Student: A leucine on a short helix near the N-terminus marks this site on the human ribosome maturation protein SBDS. The binder is a 69-residue minibinder.

Target: SIFTPTNQIRLTNVAVVRMKRAGKRFEIACYKNKVVGWRSGVEKDLDEVLQTHSVFVNVSKGQVAKKEDLISAFGTDDQTEICKQILTKGEVQVSDKERHTQLEQMFRDIATIVADKCVNPETKRPYTVILIERAMKDIHYSVKTNKSTKQQALEVIKQLKEKMKIERAHMRLRFILPVNEGKKLKEKLKPLIKVIESEDYGQQLEIVCLIDPGCFREIDELIKKETKGKGSLEVLNLKDVEEGDEKFE

Starting binder: GGGDDDEEQEELYRLLGAIVGIWMVEANLSEEERREFERAYEEARRTAPNAEEAFDLLLEELEEIKRRR

Here is the predicted structure of the unmutated complex.
């Protein structure tokens, strides 16, 4: 027929990536959701990412950047190479609704990392994600889209230490497990354990280990379920993580 | 309409604008052809019931311009 329906996918299969450089704005046109694959290295074919190899001043007006401006800003007039630079370092333009959703997800991701790595030093127990989110809202933490969630989690921990009882730590646990169930249960526990510090296979299986706090609940529930309440778990102490360590595992 | 529908259509029109810009560059439209297409774009924005139908109208207009050279 004369009107073949244009599906919404074709209309929405466009993304604009923008970079400001040398006081000027430059834009490129990409296929939707392909920038992430390029940045991660999964996608290596530029023709699968770029709608066109042109560098624009303004995509919506069809205004291609002047050669002299490209040379001034990028040191080259090779538009394909400039597209690669903008793909790698530029800002993907999103709607206000998409930006709000993105910020909400990052906020929760940051809270999840904090909850995974931190304990209340008085109770020696982890915090829930919901509790950390509430604390973050109380200090009015503002998510930055240009910083990783891991980097921002470190900032959050620093700020929360001033307001609540929280510290970054590993939990040292002792498990006492029935011998008949202990070996199979140990295999289920291994993925949740950071380091096994000792194990003693006698009348009962005794394991001492370090965990990230976020694994505590799952470990506790697994032991109770698989041993029908006969196994036990004890929190021995907390092992501090040095403040100068900027890396998260 | 409602808040969510209006925001979705506003976003679709923003994307349509980007597509129109790409088309003008990729089709190598002359200055006169660009003005013709820009007028069609403004008319489609005014008269089409939604961005999806505006897209169809403009794609047909672009194909017609290309047939004329």
């Amino acid at each position: 027929s004369i009107f073949t329906p244009t599906n919404q996918i074709r209309l929405t299969n466009v993304a604009v990536v923008r970079m400001k450089r040398a006081g000027k704005r430059f834009e490129i046109a990409c296929y939707k959701n392909k920038v992430v694959g390029w940045r991660s290295g999964v996608e290596k074919d530029l023709d699968e990412v770029l709608q066109t190899h042109s560098v624009f001043v303004n995509v919506s007006k069809g205004q291609v950047a002047k050669k002299e401006d490209l040379i001034s800003a990028f040191g080259t007039d090779d538009q394909t190479e400039i597209c690669k630079q903008i793909l790698t370092k530029g800002e993907v333009q999103v709607s206000d609704k998409e930006r709000h959703t993105q910020l909400e997800q990052m906020f929760r991701d940051i809270a999840t990392i904090v909850a995974d790595k931190c304990v209340n030093p008085e109770t020696k127990r982890p915090y829930t994600v919901i509790l950390i989110e509430r604390a973050m809202k109380d200090i009015h933490y503002s998510v930055k889209t240009n910083k990783s969630t891991k980097q921002q989690a470190l900032e959050v921990i620093k700020q929360l230490k001033e307001k609540m009882k929280i510290e970054r730590a590993h939990m040292r646990l002792r498990f006492i497990l029935p011998v008949n169930e202990g070996k199979k249960l140990k295999e289920k526990l291994k993925p949740l354990i950071k380091v096994i510090e000792s194990e003693d296979y006698g009348q009962q299986l005794e394991i001492v280990c370090l965990i990230d706090p976020g694994c505590f609940r799952e470990i506790d529930e697994l032991i109770k379920k698989e041993t029908k309440g006969k196994g036990s778990l004890e929190v021995l102490n907390l092992k501090d993580v040095e403040e100068g360590d900027e890396k998260f595992e | 309409g409602g808040g969510d529908d209006d925001e979705e259509q506003e976003e679709l029109y923003r994307l349509l604008g980007a597509i129109v810009g790409i088309w003008m560059v990729e089709a190598n439209l002359s200055e006169e052809e660009r003005r013709e297409f820009e007028r069609a774009y403004e008319e489609a924005r005014r008269t089409a019931p939604n961005a999806e139908e505006a897209f169809d109208l403009l794609l047909e207009e672009l194909e017609e311009i290309k047939r004329r050279r």

Tutor: All the structures and outcomes here are computed rather than measured, so real binding may differ. Each step makes substitutions in the best binder so far, the parent, and is compared with it.

Student: Leu15, in the binder's first helix, rests against target Thr12. Would Leu15Ile change binding?

Tutor: Yes, it is predicted to be far weaker, and the binder cannot be placed reliably. Isoleucine branches next to the backbone, which may fit poorly here.

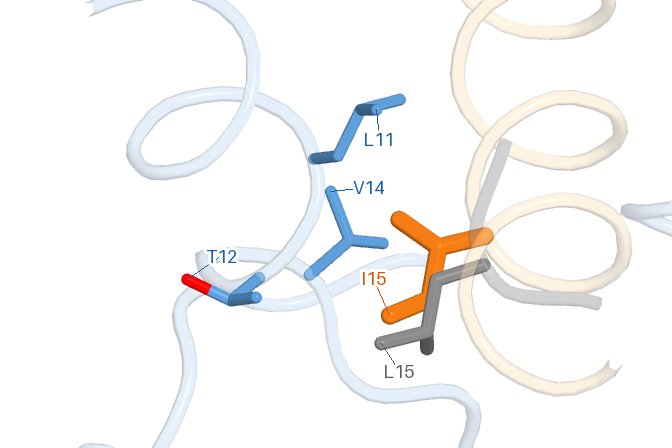
Leu15Ile, with the old side chain gray, the new one orange, and target Leu11, Thr12 and Val14 blue. Each close-up shows one of several predicted models, with close polar atoms joined by dashes; the text counts only contacts that most of the models share.

Student: Nearby, binder Ala18 only grazes target Val14, Val16, Val59 and Ser60. Is my colleague right that Ala18Val binds more poorly?

Tutor: No, predicted binding is stronger, and this becomes the parent. Valine settles against target Val14 and Val16, probably filling hydrophobic space that alanine leaves empty.

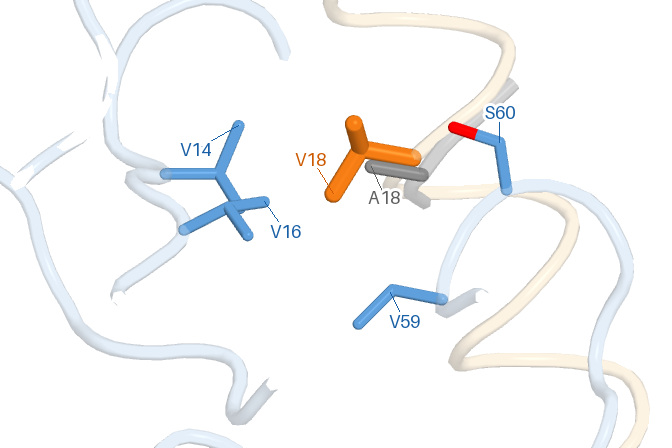
Ala18Val with target Val14, Val16, Val59 and Ser60.

Student: Glu7, early in the same helix, brushes target Lys97. Claim: Glu7Asp makes a better binder. Agree or disagree?

Tutor: Disagree; it is predicted to be slightly worse. Aspartate forms a salt bridge with Lys97, so its own contacts don't explain the dip.

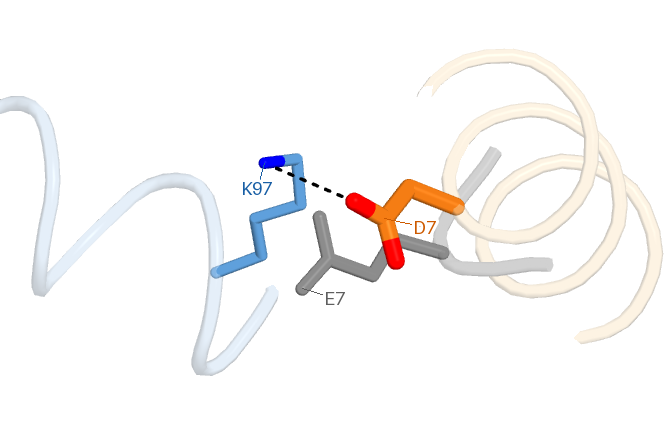
Glu7Asp beside target Lys97.

Student: Phe55, in the binder's third helix, lies against target Asn7, Arg10 and Leu11. Is Phe55Asn beneficial, detrimental or neutral?

Tutor: Neutral in the prediction, so phenylalanine stays. Asparagine keeps only Leu11, but binder Ile19 and Ile22 gain contact with target Ile9, perhaps compensating.

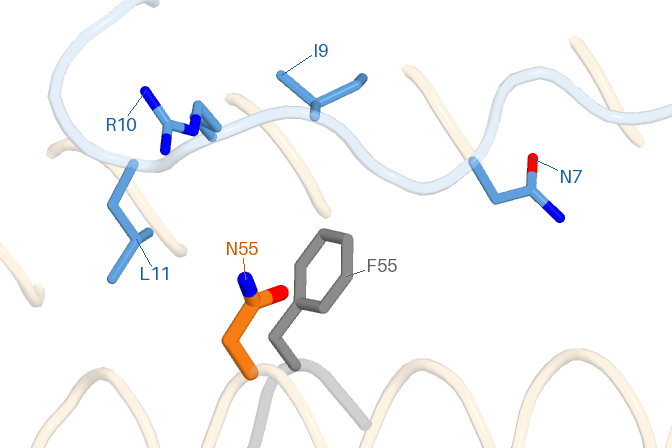
Phe55Asn with target Asn7, Ile9, Arg10 and Leu11.

Student: Binder Leu15 now touches target Thr12 and Val14. Would Leu15Lys bind any differently?

Tutor: Yes, slightly more strongly as modelled, making it the parent. Lysine lies along target Leu11 and Val14, hydrogen-bonds to the Val14 backbone and forms a salt bridge with Glu98. Its hydrocarbon stem seems to stand in for leucine while its tip adds polar contacts.

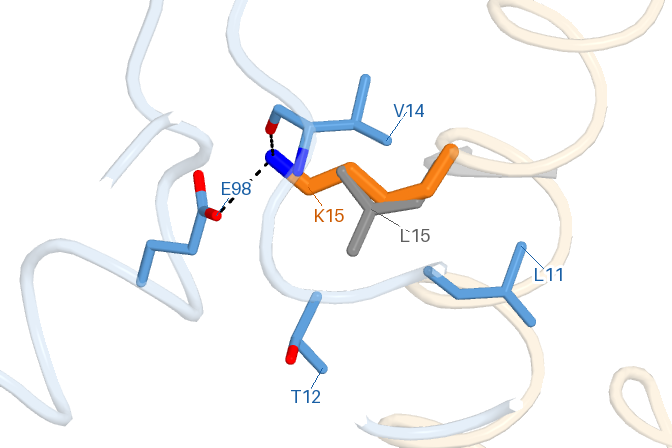
Leu15Lys with target Leu11, Thr12, Val14 and Glu98.

Student: Binder Val18 sits among target Val14, Val16 and Val59. My colleague thinks Val18Asn weakens binding. Is that true?

Tutor: The prediction sides with your colleague. Asparagine retains only Val59, and a polar amide probably gains little for shedding water among valines.

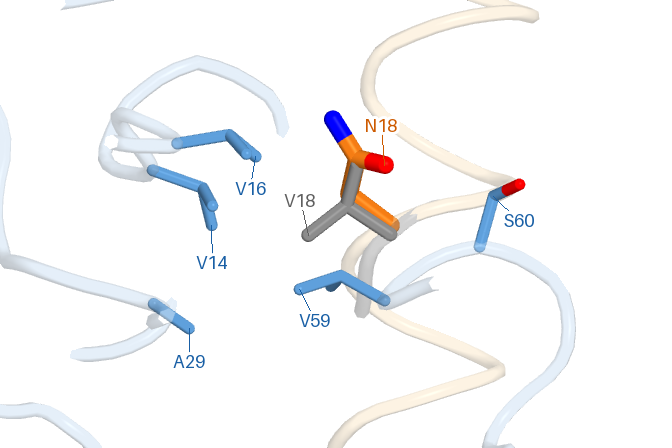
Val18Asn with target Val14, Val16, Ala29 and Val59.

Student: Asp56, in the binder's third helix, hydrogen-bonds to target Asn7. Suppose I claim that Asp56Asn binds better.

Tutor: I disagree; computed binding is about equal, and the parent stands. Asparagine keeps that bond and touches target Ser1 and Phe3, suggesting the negative charge is dispensable.

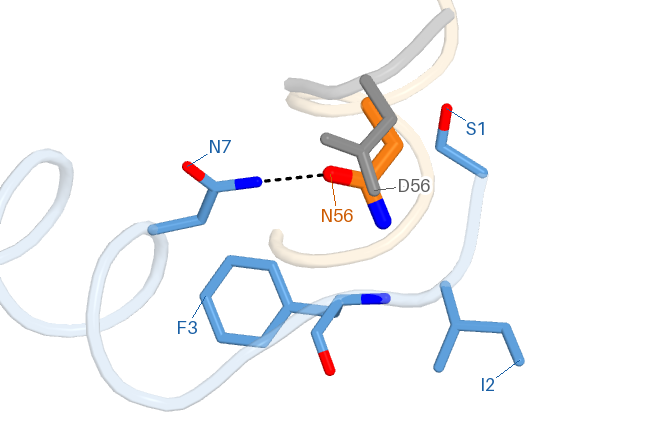
Asp56Asn with target Ser1, Ile2, Phe3 and Asn7.

Student: Asp56Tyr replaces that same partner of target Asn7. Which label fits: beneficial, detrimental or neutral?

Tutor: Neutral, as predicted, so aspartate remains. Tyrosine trades the hydrogen bond for contact with target Ile2. Binder Lys15 also loses its salt bridge without evident cost.

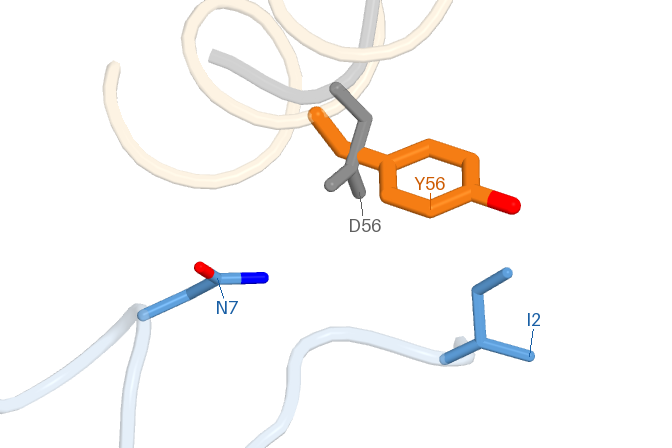
Asp56Tyr with target Ile2 and Asn7.

Student: Leu12, in the binder's first helix, leans on target Leu11. Would Leu12Glu alter binding?

Tutor: Yes, it is expected to weaken. Glutamate hardly reaches Leu11, and binder Leu16 loses its hold on that residue too. A charge likely disrupts this hydrophobic cluster.

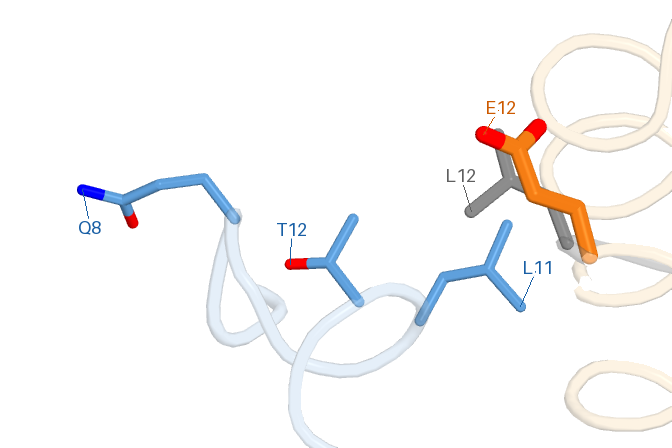
Leu12Glu with target Gln8, Leu11 and Thr12.

Student: Binder Lys15 touches target Leu11 and Val14, bonds to the latter's backbone and pairs with Glu98. My colleague expects poorer binding from Lys15Ile. Your opinion?

Tutor: Predicted binding is indeed poorer. Isoleucine keeps both nonpolar contacts but loses the polar ones. Since it also fares badly against leucine, its branching probably matters beyond the missing charge.

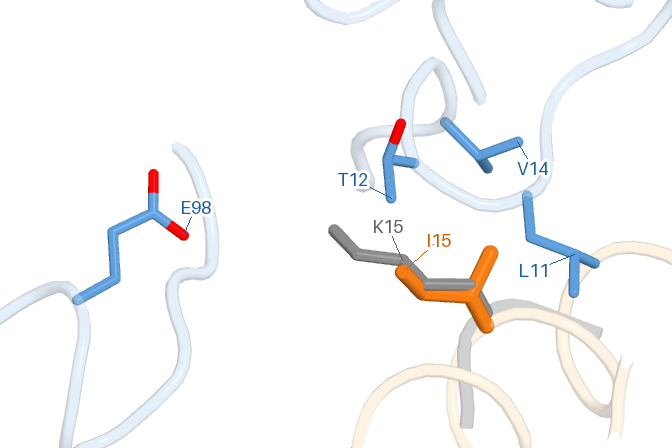
Lys15Ile with target Leu11, Thr12, Val14 and Glu98.

Student: Binder Gly3 and Leu29 lie in loops without lasting target contact. Glu52, in the third helix, touches target Asn7 and Gln8, its backbone hydrogen-bonding to Asn7. Claim: Gly3Asp/Leu29Met/Glu52Arg beats the parent. Agree?

Tutor: Agree; it is predicted to bind better, and all three carry forward. Arg52 lies against target Gln8 and hydrogen-bonds to it, while the loop residues still make no regular contact. Arginine is a plausible contributor, but this step cannot separate the three.

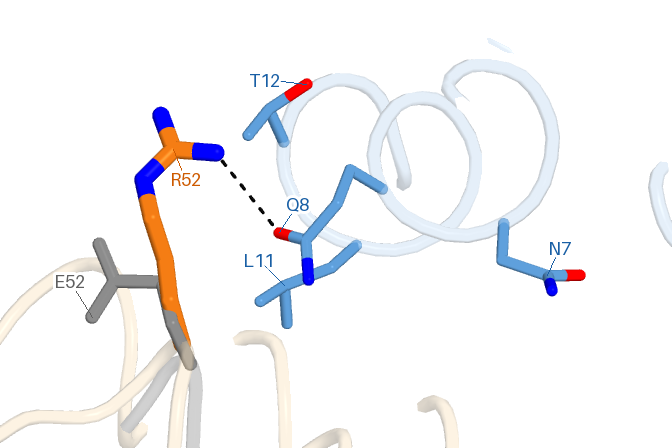
Glu52Arg with target Asn7, Gln8, Leu11 and Thr12.

Student: In this parent, Asp56 hydrogen-bonds to target Gln8. Is Asp56Tyr beneficial, detrimental or neutral here?

Tutor: Again neutral by prediction, and not kept. Tyrosine rests on target Phe3 and Gln8, perhaps offsetting the hydrogen bonds that binder positions 52 and 56 both lose.

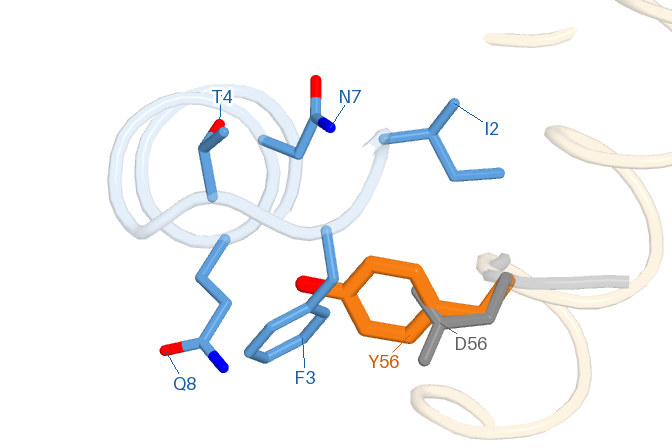
Asp56Tyr with target Phe3, Asn7 and Gln8.

Student: Binder Asp3 has no consistent partner, Phe55 touches target Asn7 and Leu11, and Asp56 bonds to target Gln8. Would Asp3Gly/Phe55Gln/Asp56Tyr bind differently?

Tutor: No, modelled binding is essentially unchanged, so the parent stays. Gln55 meets target Gln8 and Ile9, bonding to the Ile9 backbone. Binder Tyr56 just skims Gln8, and Gly3 stays free. These positions seem tolerant, though opposing effects could cancel.

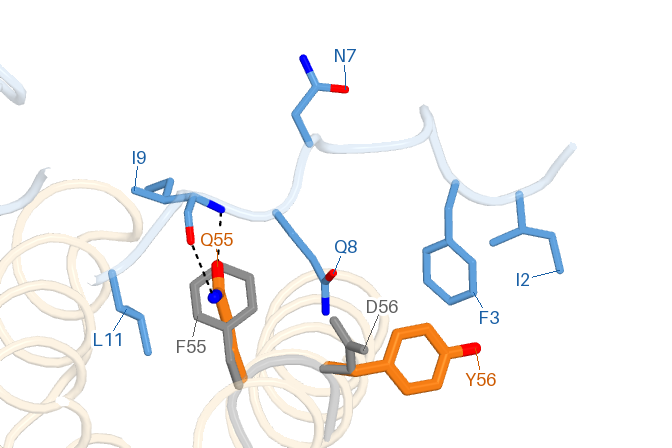
Phe55Gln/Asp56Tyr with target Asn7, Gln8, Ile9 and Leu11.

Student: Binder Lys15 now engages target Leu11, Val14, Glu98 and the Thr12 backbone. Ile22, on the same binder helix, touches target Ala29, Thr52 and Val59, while binder Arg52 bonds to target Gln8. Does Lys15Ile/Ile22Phe/Arg52Gln bind more poorly, as my colleague thinks?

Tutor: Yes, far more poorly in the prediction, with no dependable arrangement from which to read contacts. Isoleucine at 15 is already suspect, and phenylalanine might crowd its neighbours, but no single substitution can be blamed.

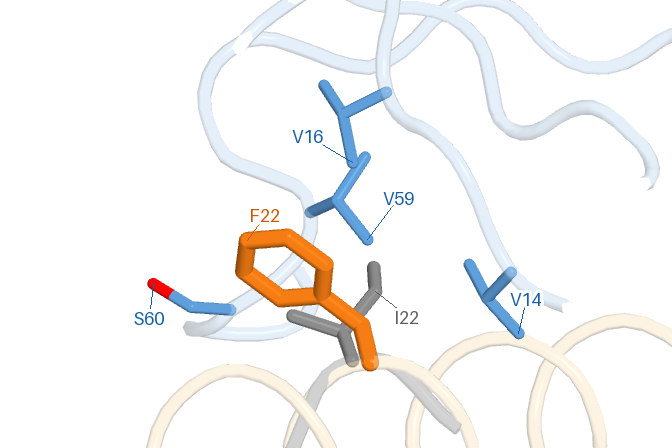
Ile22Phe, with the old binder laid onto the new pose, beside target Val14, Val16, Val59 and Ser60.

Student: Binder Val18 currently contacts target Val16 and Val59. Claim: Val18Met improves binding. Agree or disagree?

Tutor: Disagree; expected binding is slightly weaker. Methionine reaches target Val14 and Val16 but gives up Val59. It remains hydrophobic, yet its long, flexible chain may fit less neatly than valine.

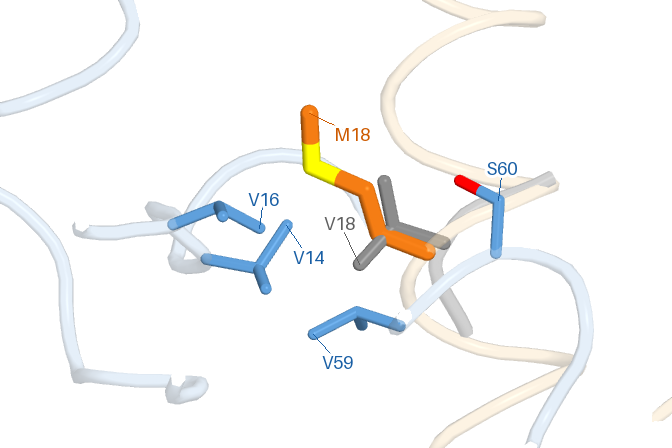
Val18Met with target Val14, Val16, Val59 and Ser60.

Student: Which design is best overall?

Tutor: The one carrying Gly3Asp/Leu15Lys/Ala18Val/Leu29Met/Glu52Arg. It is predicted to bind far better than the start, with a confidently modelled interface.

Its sequence: GGDDDDEEQEELYRKLGVIVGIWMVEANMSEEERREFERAYEEARRTAPNAREAFDLLLEELEEIKRRR

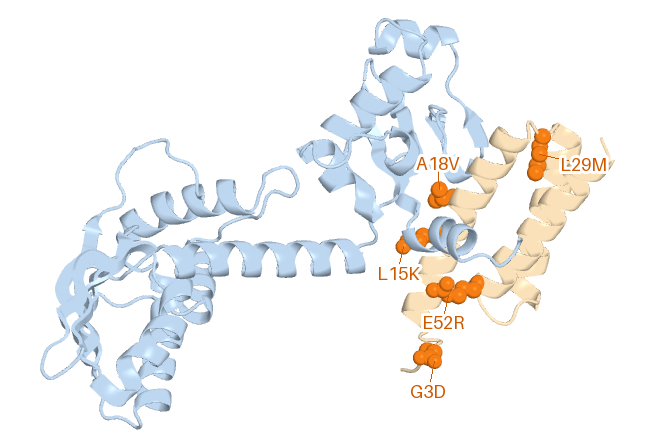
The whole final complex, with the target pale blue, the binder pale orange and side chains that differ from the start as orange spheres.

Student: So what does this target want from a binder?

Tutor: The predictions favor a largely hydrophobic face on the first helix. Binder Leu12, Leu16 and Ile19 gather around target Leu11, and a compact valine at 18 suits the target's valine patch. Binder Ile22 and Val25 extend that face toward target Ala29, Phe56 and Val64, though neither is varied alone. At binder position 15, lysine narrowly beats leucine, apparently by combining packing with polar contacts.

The third helix meets the target's N-terminal stretch. Its positions 55 and 56 accept both polar and aromatic side chains, while Arg52 is favored only as part of a group. The predictions argue against isoleucine at 15, glutamate at 12, and a tiny or polar side chain at 18.